# A nanobody against a TonB C-terminal domain

The target is a TonB C-terminal domain-containing protein from Chitinophagaceae. The binding site runs across two helices and the loop joining them, bordered by another helix and a strand near the end of the chain. All structures and outcomes here are computed, and none comes from experiment.

Target sequence: MITLSSVTLAQKDTTIQSTADSIFQKVDLEAAFPGGNAGWRKYLENNLNAEVPAVNGARPRTYTVIIQFIVDTSGNLSDFKALTNHGFGMEQEVTRVIIKGPKWEPAIHNGRKVKAFRKQPVTFQVNRE

Starting nanobody: QVQLVESGGGSVQAGGSLRLSCAASGSTSGINIMGWYRQAPGKQRELVAAITRGGSTAYADFVKGRFTISRDNAKNTVYLQMNSLKPEDTAVYYCKARRLIFDGSLPGSDYWGQGTQVTVSS

Here is the predicted structure of the unmutated complex.
């Protein structure tokens, strides 16, 4: 049985090195908008300008924008990055809405609040007129 | 059921101003976006401006700061202040209200007014 030496090596060294950066990419519970998905949907309904792509000339179709940001242990947001590049003002409008919004609920990992990345999709539906 | 009633259209000389209003009535609690489109004879309908319940605005490039959209949520009314009007602004202006059902992908319901004529003489 040779599992002893290989198990010890792979499990312990790899895990410790990846968490040394203090910003988690994989967590038990992701950072979330206050009130969860229902709160997020209501916030978008009131604040996202879904006409931005159409006003900027986007053709009729569905576009999914993905914005990455960091949520710290106090719920503050930082380091916004668009992971999509559909254009027509979409990435800027989603980023604006997230920045304008409230603090988020921090991510939870091993029972503790942690600083972590969050990737948030938002879908625009551009209709024919 | 939502009804939109536009007012404020008319004829003006170039350089003049008009203020359009659009009042929404009926089941208005879910209306998230209101705005204005226009259609000139022989042309496709085009978006002029839109505003969210939270006050975020978007304008077409041809507006170039001449028009201002605003909204009174308590009255379910959207306004378009149109300054420095040009003959090219002559069109029927339509109010649009949009109810978003936000699950990330589905379109909501769109409601349209009957339109109000704006005529700008040179």
């Amino acid at each position: 049985m040779i599992t002893l030496s290989s198990v010890t090596l792979a499990q312990k060294d790899t895990t410790i090195q990846s968490t040394a950066d203090s910003i988690f990419q994989k967590v038990d519970l992701e950072a979330a908008f206050p009130g969860g998905n229902a709160g997020w949907r209501k916030y978008l309904e009131n604040n996202l300008n879904a006409e931005v792509p159409a006003v900027n000339g986007a053709r009729p179709r569905t576009y999914t924008v993905i914005i990455q940001f960091i949520v710290d242990t106090s719920g503050n947001l930082s380091d916004f990055k668009a992971l999509t590049n559909h254009g027509f003002g979409m990435e800027q409008e989603v980023t604006r809405v997230i920045i304008k919004g409230p603090k988020w609920e921090p991510a939870i990992h091993n029972g503790r609040k942690v600083k972590a990345f969050r990737k948030q999709p938002v879908t625009f539906q551009v209709n024919r007129e | 059921q939502v009804q939109l009633v536009e007012s404020g259209g008319g004829s003006v000389q170039a350089g003049g101003s008009l203020r359009l209003s659009c009042a929404a009535s009926g089941s208005t609690s879910g209306i998230n976006i209101m705005g204005w489109y226009r259609q000139a004879p022989g042309k496709q309908r085009e978006l002029v401006a839109a505003i969210t319940r939270g006050g975020s605005t978007a304008y077409a490039d041809f507006v170039k700061g001449r028009f201002t959209i605003s909204r009174d949520n308590a009255k379910n009314t959207v306004y378009l202040q149109m300054n420095s009007l040009k003959p090219e602004d002559t069109a029927v202006y339509y109010c649009k209200a949009r109810r978003l059902i936000f699950d990330g992908s589905l379109p909501g319901s769109d409601y349209w007014g009957q339109g109000t004529q704006v005529t700008v003489s040179s």

Residues are numbered sequentially along each chain, not by an antibody convention. Each candidate mutates the working design, the best nanobody found so far.

Initially, the nanobody's CDR2 loop lies along target N46, N47 and N49. In CDR3, F102 rests against target L44, E45 and L48, while K96 and R98 form salt bridges to target E51.

## The CDR3 loop

Computed against the starting design, R98→S/L100→G is negative for binding, and the model cannot place the candidate reliably. R98 had paired with target E51 and hydrogen-bonded to the backbone of target Q125, while L100 lay against target A50. Serine lacks the charge and reach, and glycine has no side chain, so either loss could be responsible.

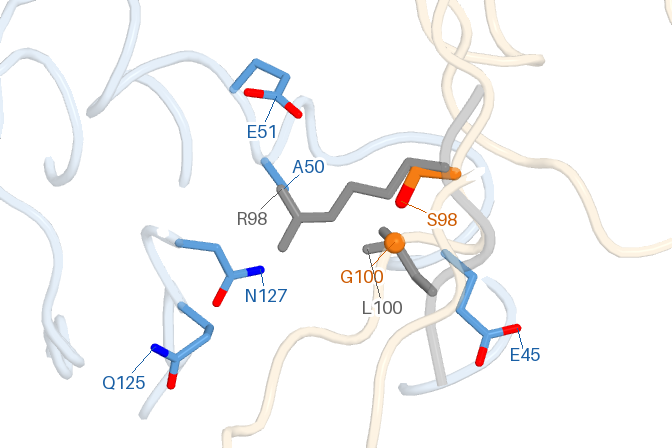
R98→S/L100→G beside target E45, A50, E51 and Q125, with old side chains gray, new ones orange and target residues blue. Each close-up shows one of several predicted models, with close polar atoms joined by dashes; only those that persist from model to model count as bonds in the text.

According to the structural model, P107→T leaves binding essentially unaffected. The proline has no consistent contact, and the threonine only grazes target Q125. The nanobody's S105 and L106 gain contacts with target T123, and L106 with target L48, but these bring no clear benefit. The starting design stays.

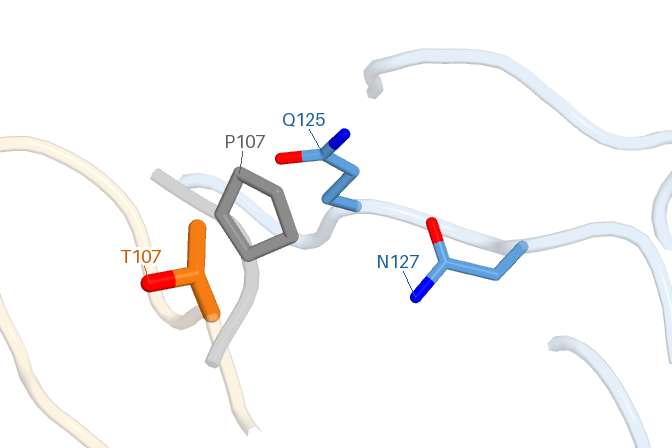
P107→T near target Q125 and N127.

## CDR2 and its neighbors

Scoring G54→R/Y59→I/L106→H suggests much better binding. Glycine 54 made a backbone hydrogen bond to target N46, whereas arginine packs against that residue. Position 59 still only brushes target V55, and position 106 still has no lasting partner. The nanobody's R98 adds packing on target E51, while its T52 leaves target N47. Arginine's long side chain may cover the helix surface better, but no mutation is isolated. All three enter the working design.

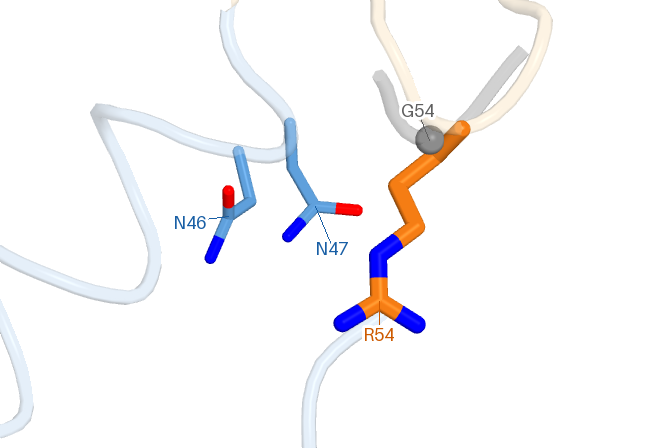
G54→R beside target N46 and N47.

For A50→L/F102→Y/D103→W, predicted affinity is far below the working design's, and no dependable complex emerges. The nanobody's A50 had packed against target E51, its F102 covered target R41, L44 and L48, and its D103 skimmed target R41. Every replacement is larger, so crowding is plausible, though this candidate cannot show where.

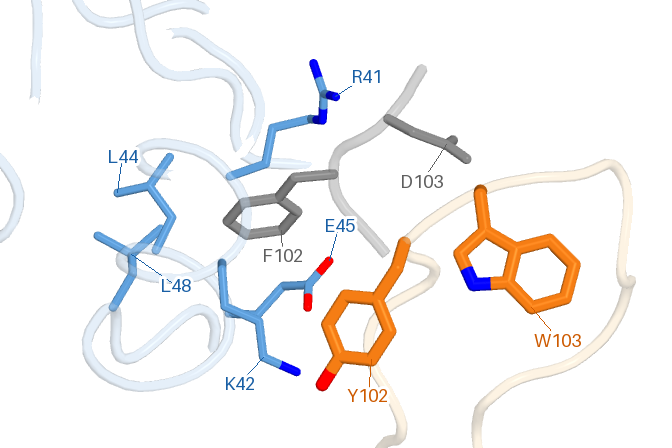
F102→Y/D103→W laid onto the earlier design's pose, near target R41, L44, E45 and L48.

Following S56→Y/A58→V/L100→M, the nanobody is expected to bind less tightly. Tyrosine keeps the backbone hydrogen bond to target N49 but trades serine's hydrogen bond to target R96 for packing on target N47 and R96. Valine adds target N49 and E51 to alanine's partners, V52 and V55, and methionine touches target A50 as leucine did. The nanobody's R98 loses its packing on target E51. The added bulk may fit poorly despite touching more of the target.

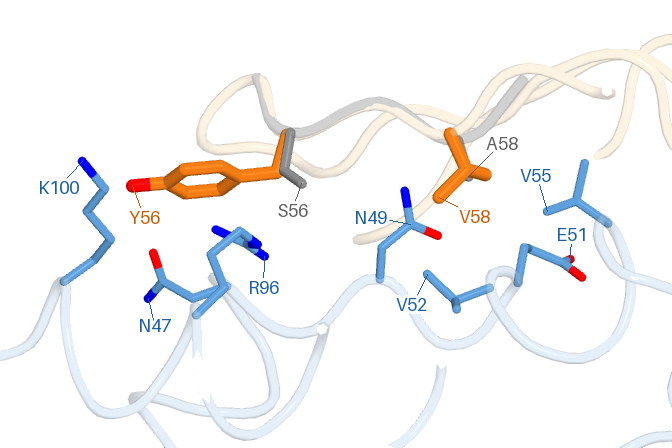
S56→Y/A58→V near target N47, N49, E51, V52, V55 and R96.

## The hydrophobic patch at target L44 and L48

Relative to the working design, T57→I/L100→I/F102→G greatly weakens the predicted association, leaving no trustworthy pose. T57 had only grazed target N49, and L100 lay against target A50. Glycine at 102 removes the aromatic ring covering target R41, L44 and L48. That is the likeliest cause, though the accompanying mutations prevent a firm assignment.

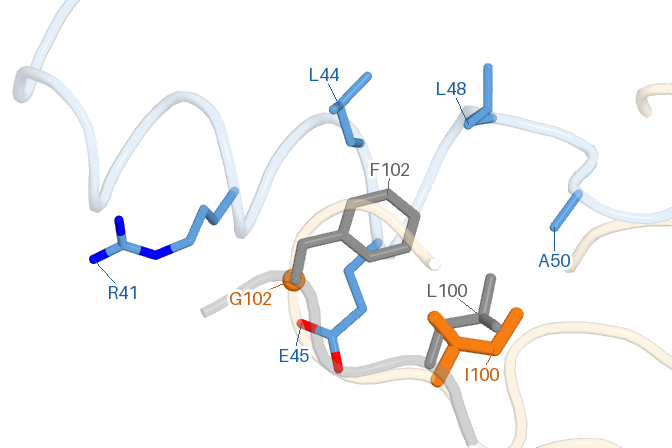
F102→G/L100→I near target R41, L44, E45, L48 and A50.

The computed outcome of L100→R/I101→N is strongly negative for binding, again without a reliable pose. L100 had packed on target A50, and I101 lightly touched target E45. Two hydrophobic side chains next to the nanobody's F102 become charged or polar, which may make this stretch costlier to bury or change its shape.

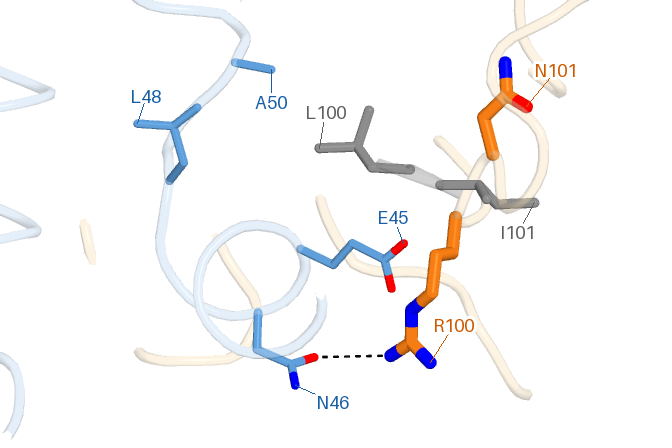
L100→R/I101→N near target E45, N46, L48 and A50.

## The polar stretch from target N46 to E51

In the structural model, T52→S increases binding. Serine keeps threonine's packing on target N49 and adds a hydrogen bond to the backbone of target N47. The nanobody's R53 gains packing on target N46, R54 gains a backbone hydrogen bond to it, and S56 bonds to target E93.

Some contacts go: nanobody N32 loses its hydrogen bond to target E45, I33 leaves target A50, and K96 loses its salt bridge to target E51. Removing a methyl group plausibly lets CDR2 settle closer, outweighing these losses. The mutation is carried forward.

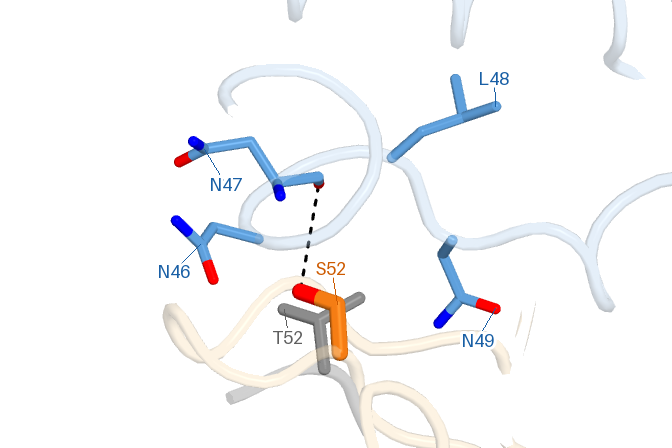
T52→S beside target N46, N47, L48 and N49.

Scoring S52→E/R53→S/R98→D suggests much poorer binding, with no credible placement. Glutamate replaces the small serine that bonded to the backbone of target N47, and serine replaces the arginine that packed on and bonded to target N46. Aspartate at 98 would turn a salt bridge with target E51 into a meeting of like charges. Any of these could contribute.

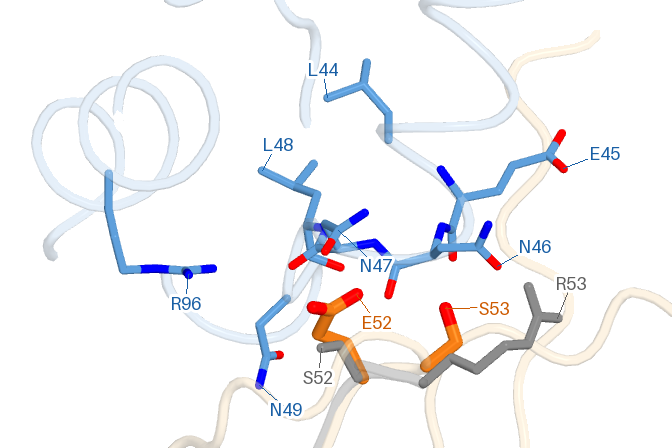
S52→E/R53→S laid onto the earlier design's pose, near target N46, N47, N49 and R96.

With A50→L alone, predicted affinity is far lower and the pose becomes uncertain. The nanobody's alanine had packed on target E51 while its backbone bonded to target N49, an arrangement that probably leaves no room for leucine. This mutation could by itself account for the earlier result of A50→L/F102→Y/D103→W.

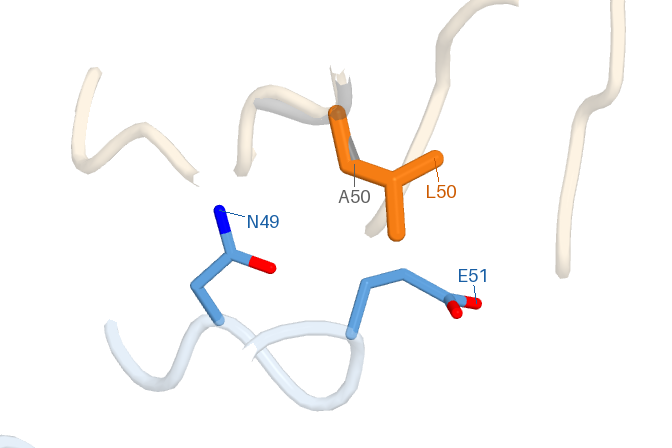
A50→L laid onto the earlier design's pose, beside target N49 and E51.

After T57→A, the nanobody is expected to bind more tightly. Both threonine and alanine make only glancing contact with target N49, so the contacts do not explain the gain. Losing a branched side chain might ease the local backbone. Alanine joins the working design.

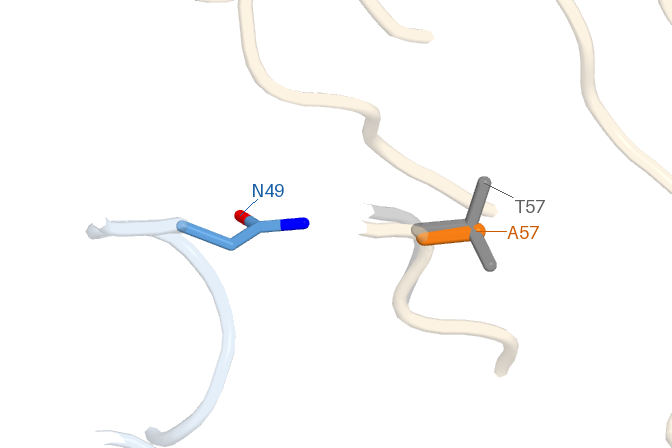
T57→A near target N49.

Compared with the working design, R53→N weakens the modelled association. Asparagine packs on and hydrogen-bonds to target N46 just as arginine does, although the nanobody's S56 loses its bond to target E93. Arginine's length or positive charge may suit a site with several glutamates, but the contacts leave the cause unclear.

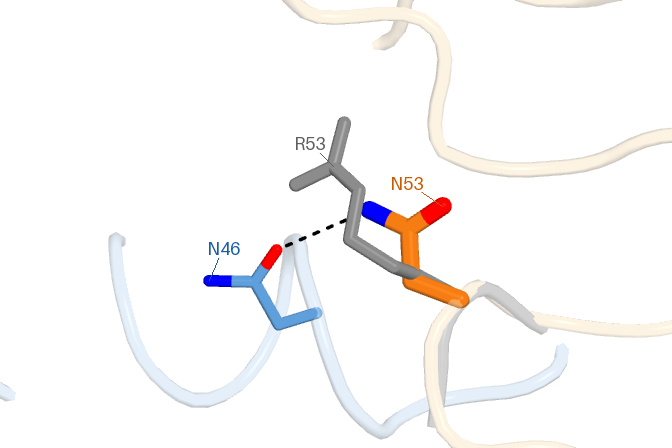
R53→N beside target N46.

## The margins of the interface

Computed against the working design, L100→G/S109→D is negative for binding. L100 by now only brushes target E45 and A50, and glycine has no steady contact. Neither has position 109, before or after. The larger change is indirect: nanobody F102 loses its packing on target R41, L44 and E45, while I101 moves onto the first two and N32 onto the third. Glycine may loosen the loop that positions the ring, though the aspartate could also contribute.

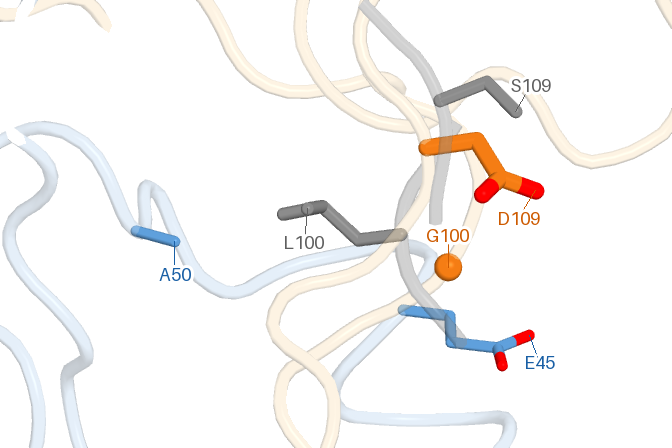
L100→G/S109→D, with target E45 and A50.

The structural model indicates that D103→K decreases binding. Both side chains only skim target R41, but the charge beside that arginine changes from negative to positive. Electrostatic forces act beyond direct contact, so repulsion is a reasonable inference. The aspartate stays.

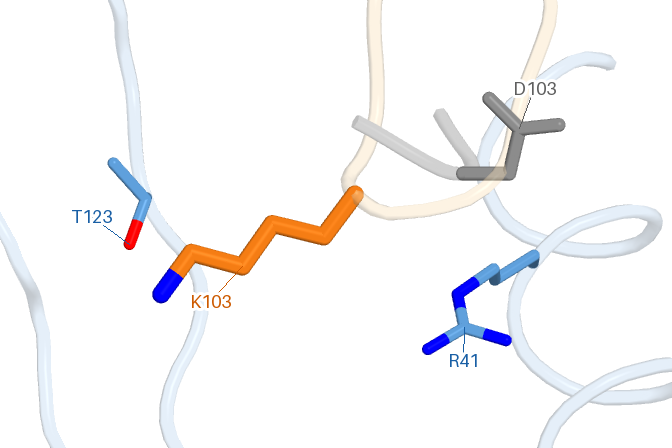
D103→K near target R41 and T123.

Scoring S56→A/P107→T suggests better binding. Alanine keeps the backbone hydrogen bond to target N49 while giving up serine's bonds to target E93 and R96, which therefore appear dispensable. Position 107 has no lasting contact with either residue, but the nanobody's H106 now packs on target T123. P107→T alone was neutral in an earlier background, so the gain may come from the alanine or from the combination. Both are carried forward.

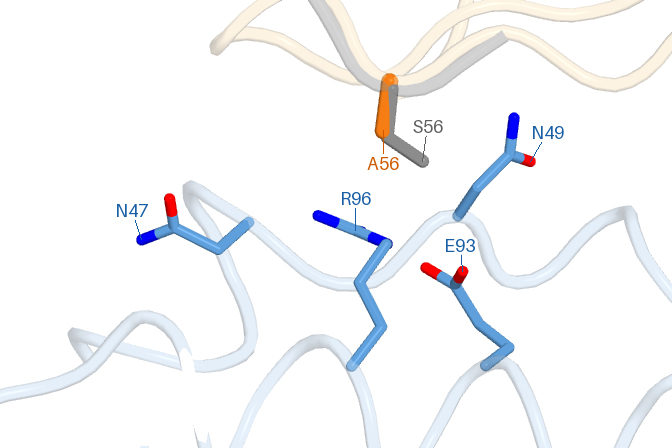
S56→A near target N47, N49, E93 and R96.

## What the target wants from a binder

The best design overall carries T52→S/G54→R/S56→A/T57→A/Y59→I/L106→H/P107→T. Its interface is modelled with confidence, and it is predicted to bind far better than the starting nanobody.

Final nanobody: QVQLVESGGGSVQAGGSLRLSCAASGSTSGINIMGWYRQAPGKQRELVAAISRRGAAAIADFVKGRFTISRDNAKNTVYLQMNSLKPEDTAVYYCKARRLIFDGSHTGSDYWGQGTQVTVSS

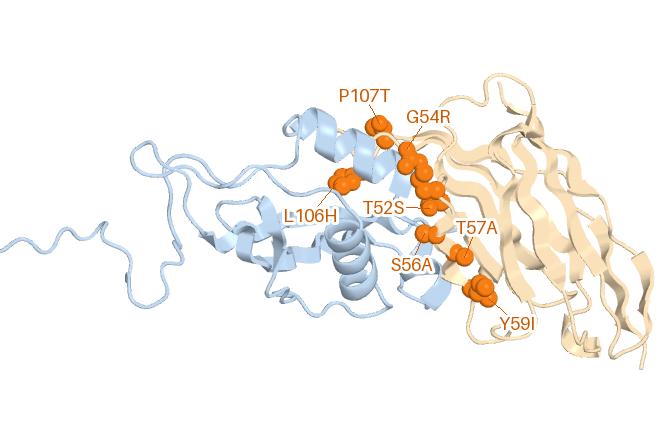
The whole final complex, with the target pale blue, the nanobody pale orange and side chains that differ from the start as orange spheres.

The predictions favor a compact CDR2 that follows target N46 to N49 through backbone hydrogen bonds. Small residues suit it: alanine at 50, serine at 52 and alanine at 57, with less direct support for alanine at 56 and 58. Arginine is preferred to asparagine at 53, and the arginine at 54 packs against target N46 and N47.

In CDR3, the favored design keeps the aromatic F102 over target R41, L44, E45 and L48, with hydrophobic neighbors at 100 and 101. Positive side chains meet the target's glutamates, R98 at E51 and K96 at E129, although R98 and F102 were only ever mutated alongside other positions. At the edges, nanobody H106 rests on target T123 and Q125, and framework L47 on target A54 and V55.

The predictions argue most directly against leucine's bulk at nanobody position 50 and a positive charge at 103. They also discourage removing the ring at 102, stripping or charging the side chain at 100, and placing a negative charge opposite target E51.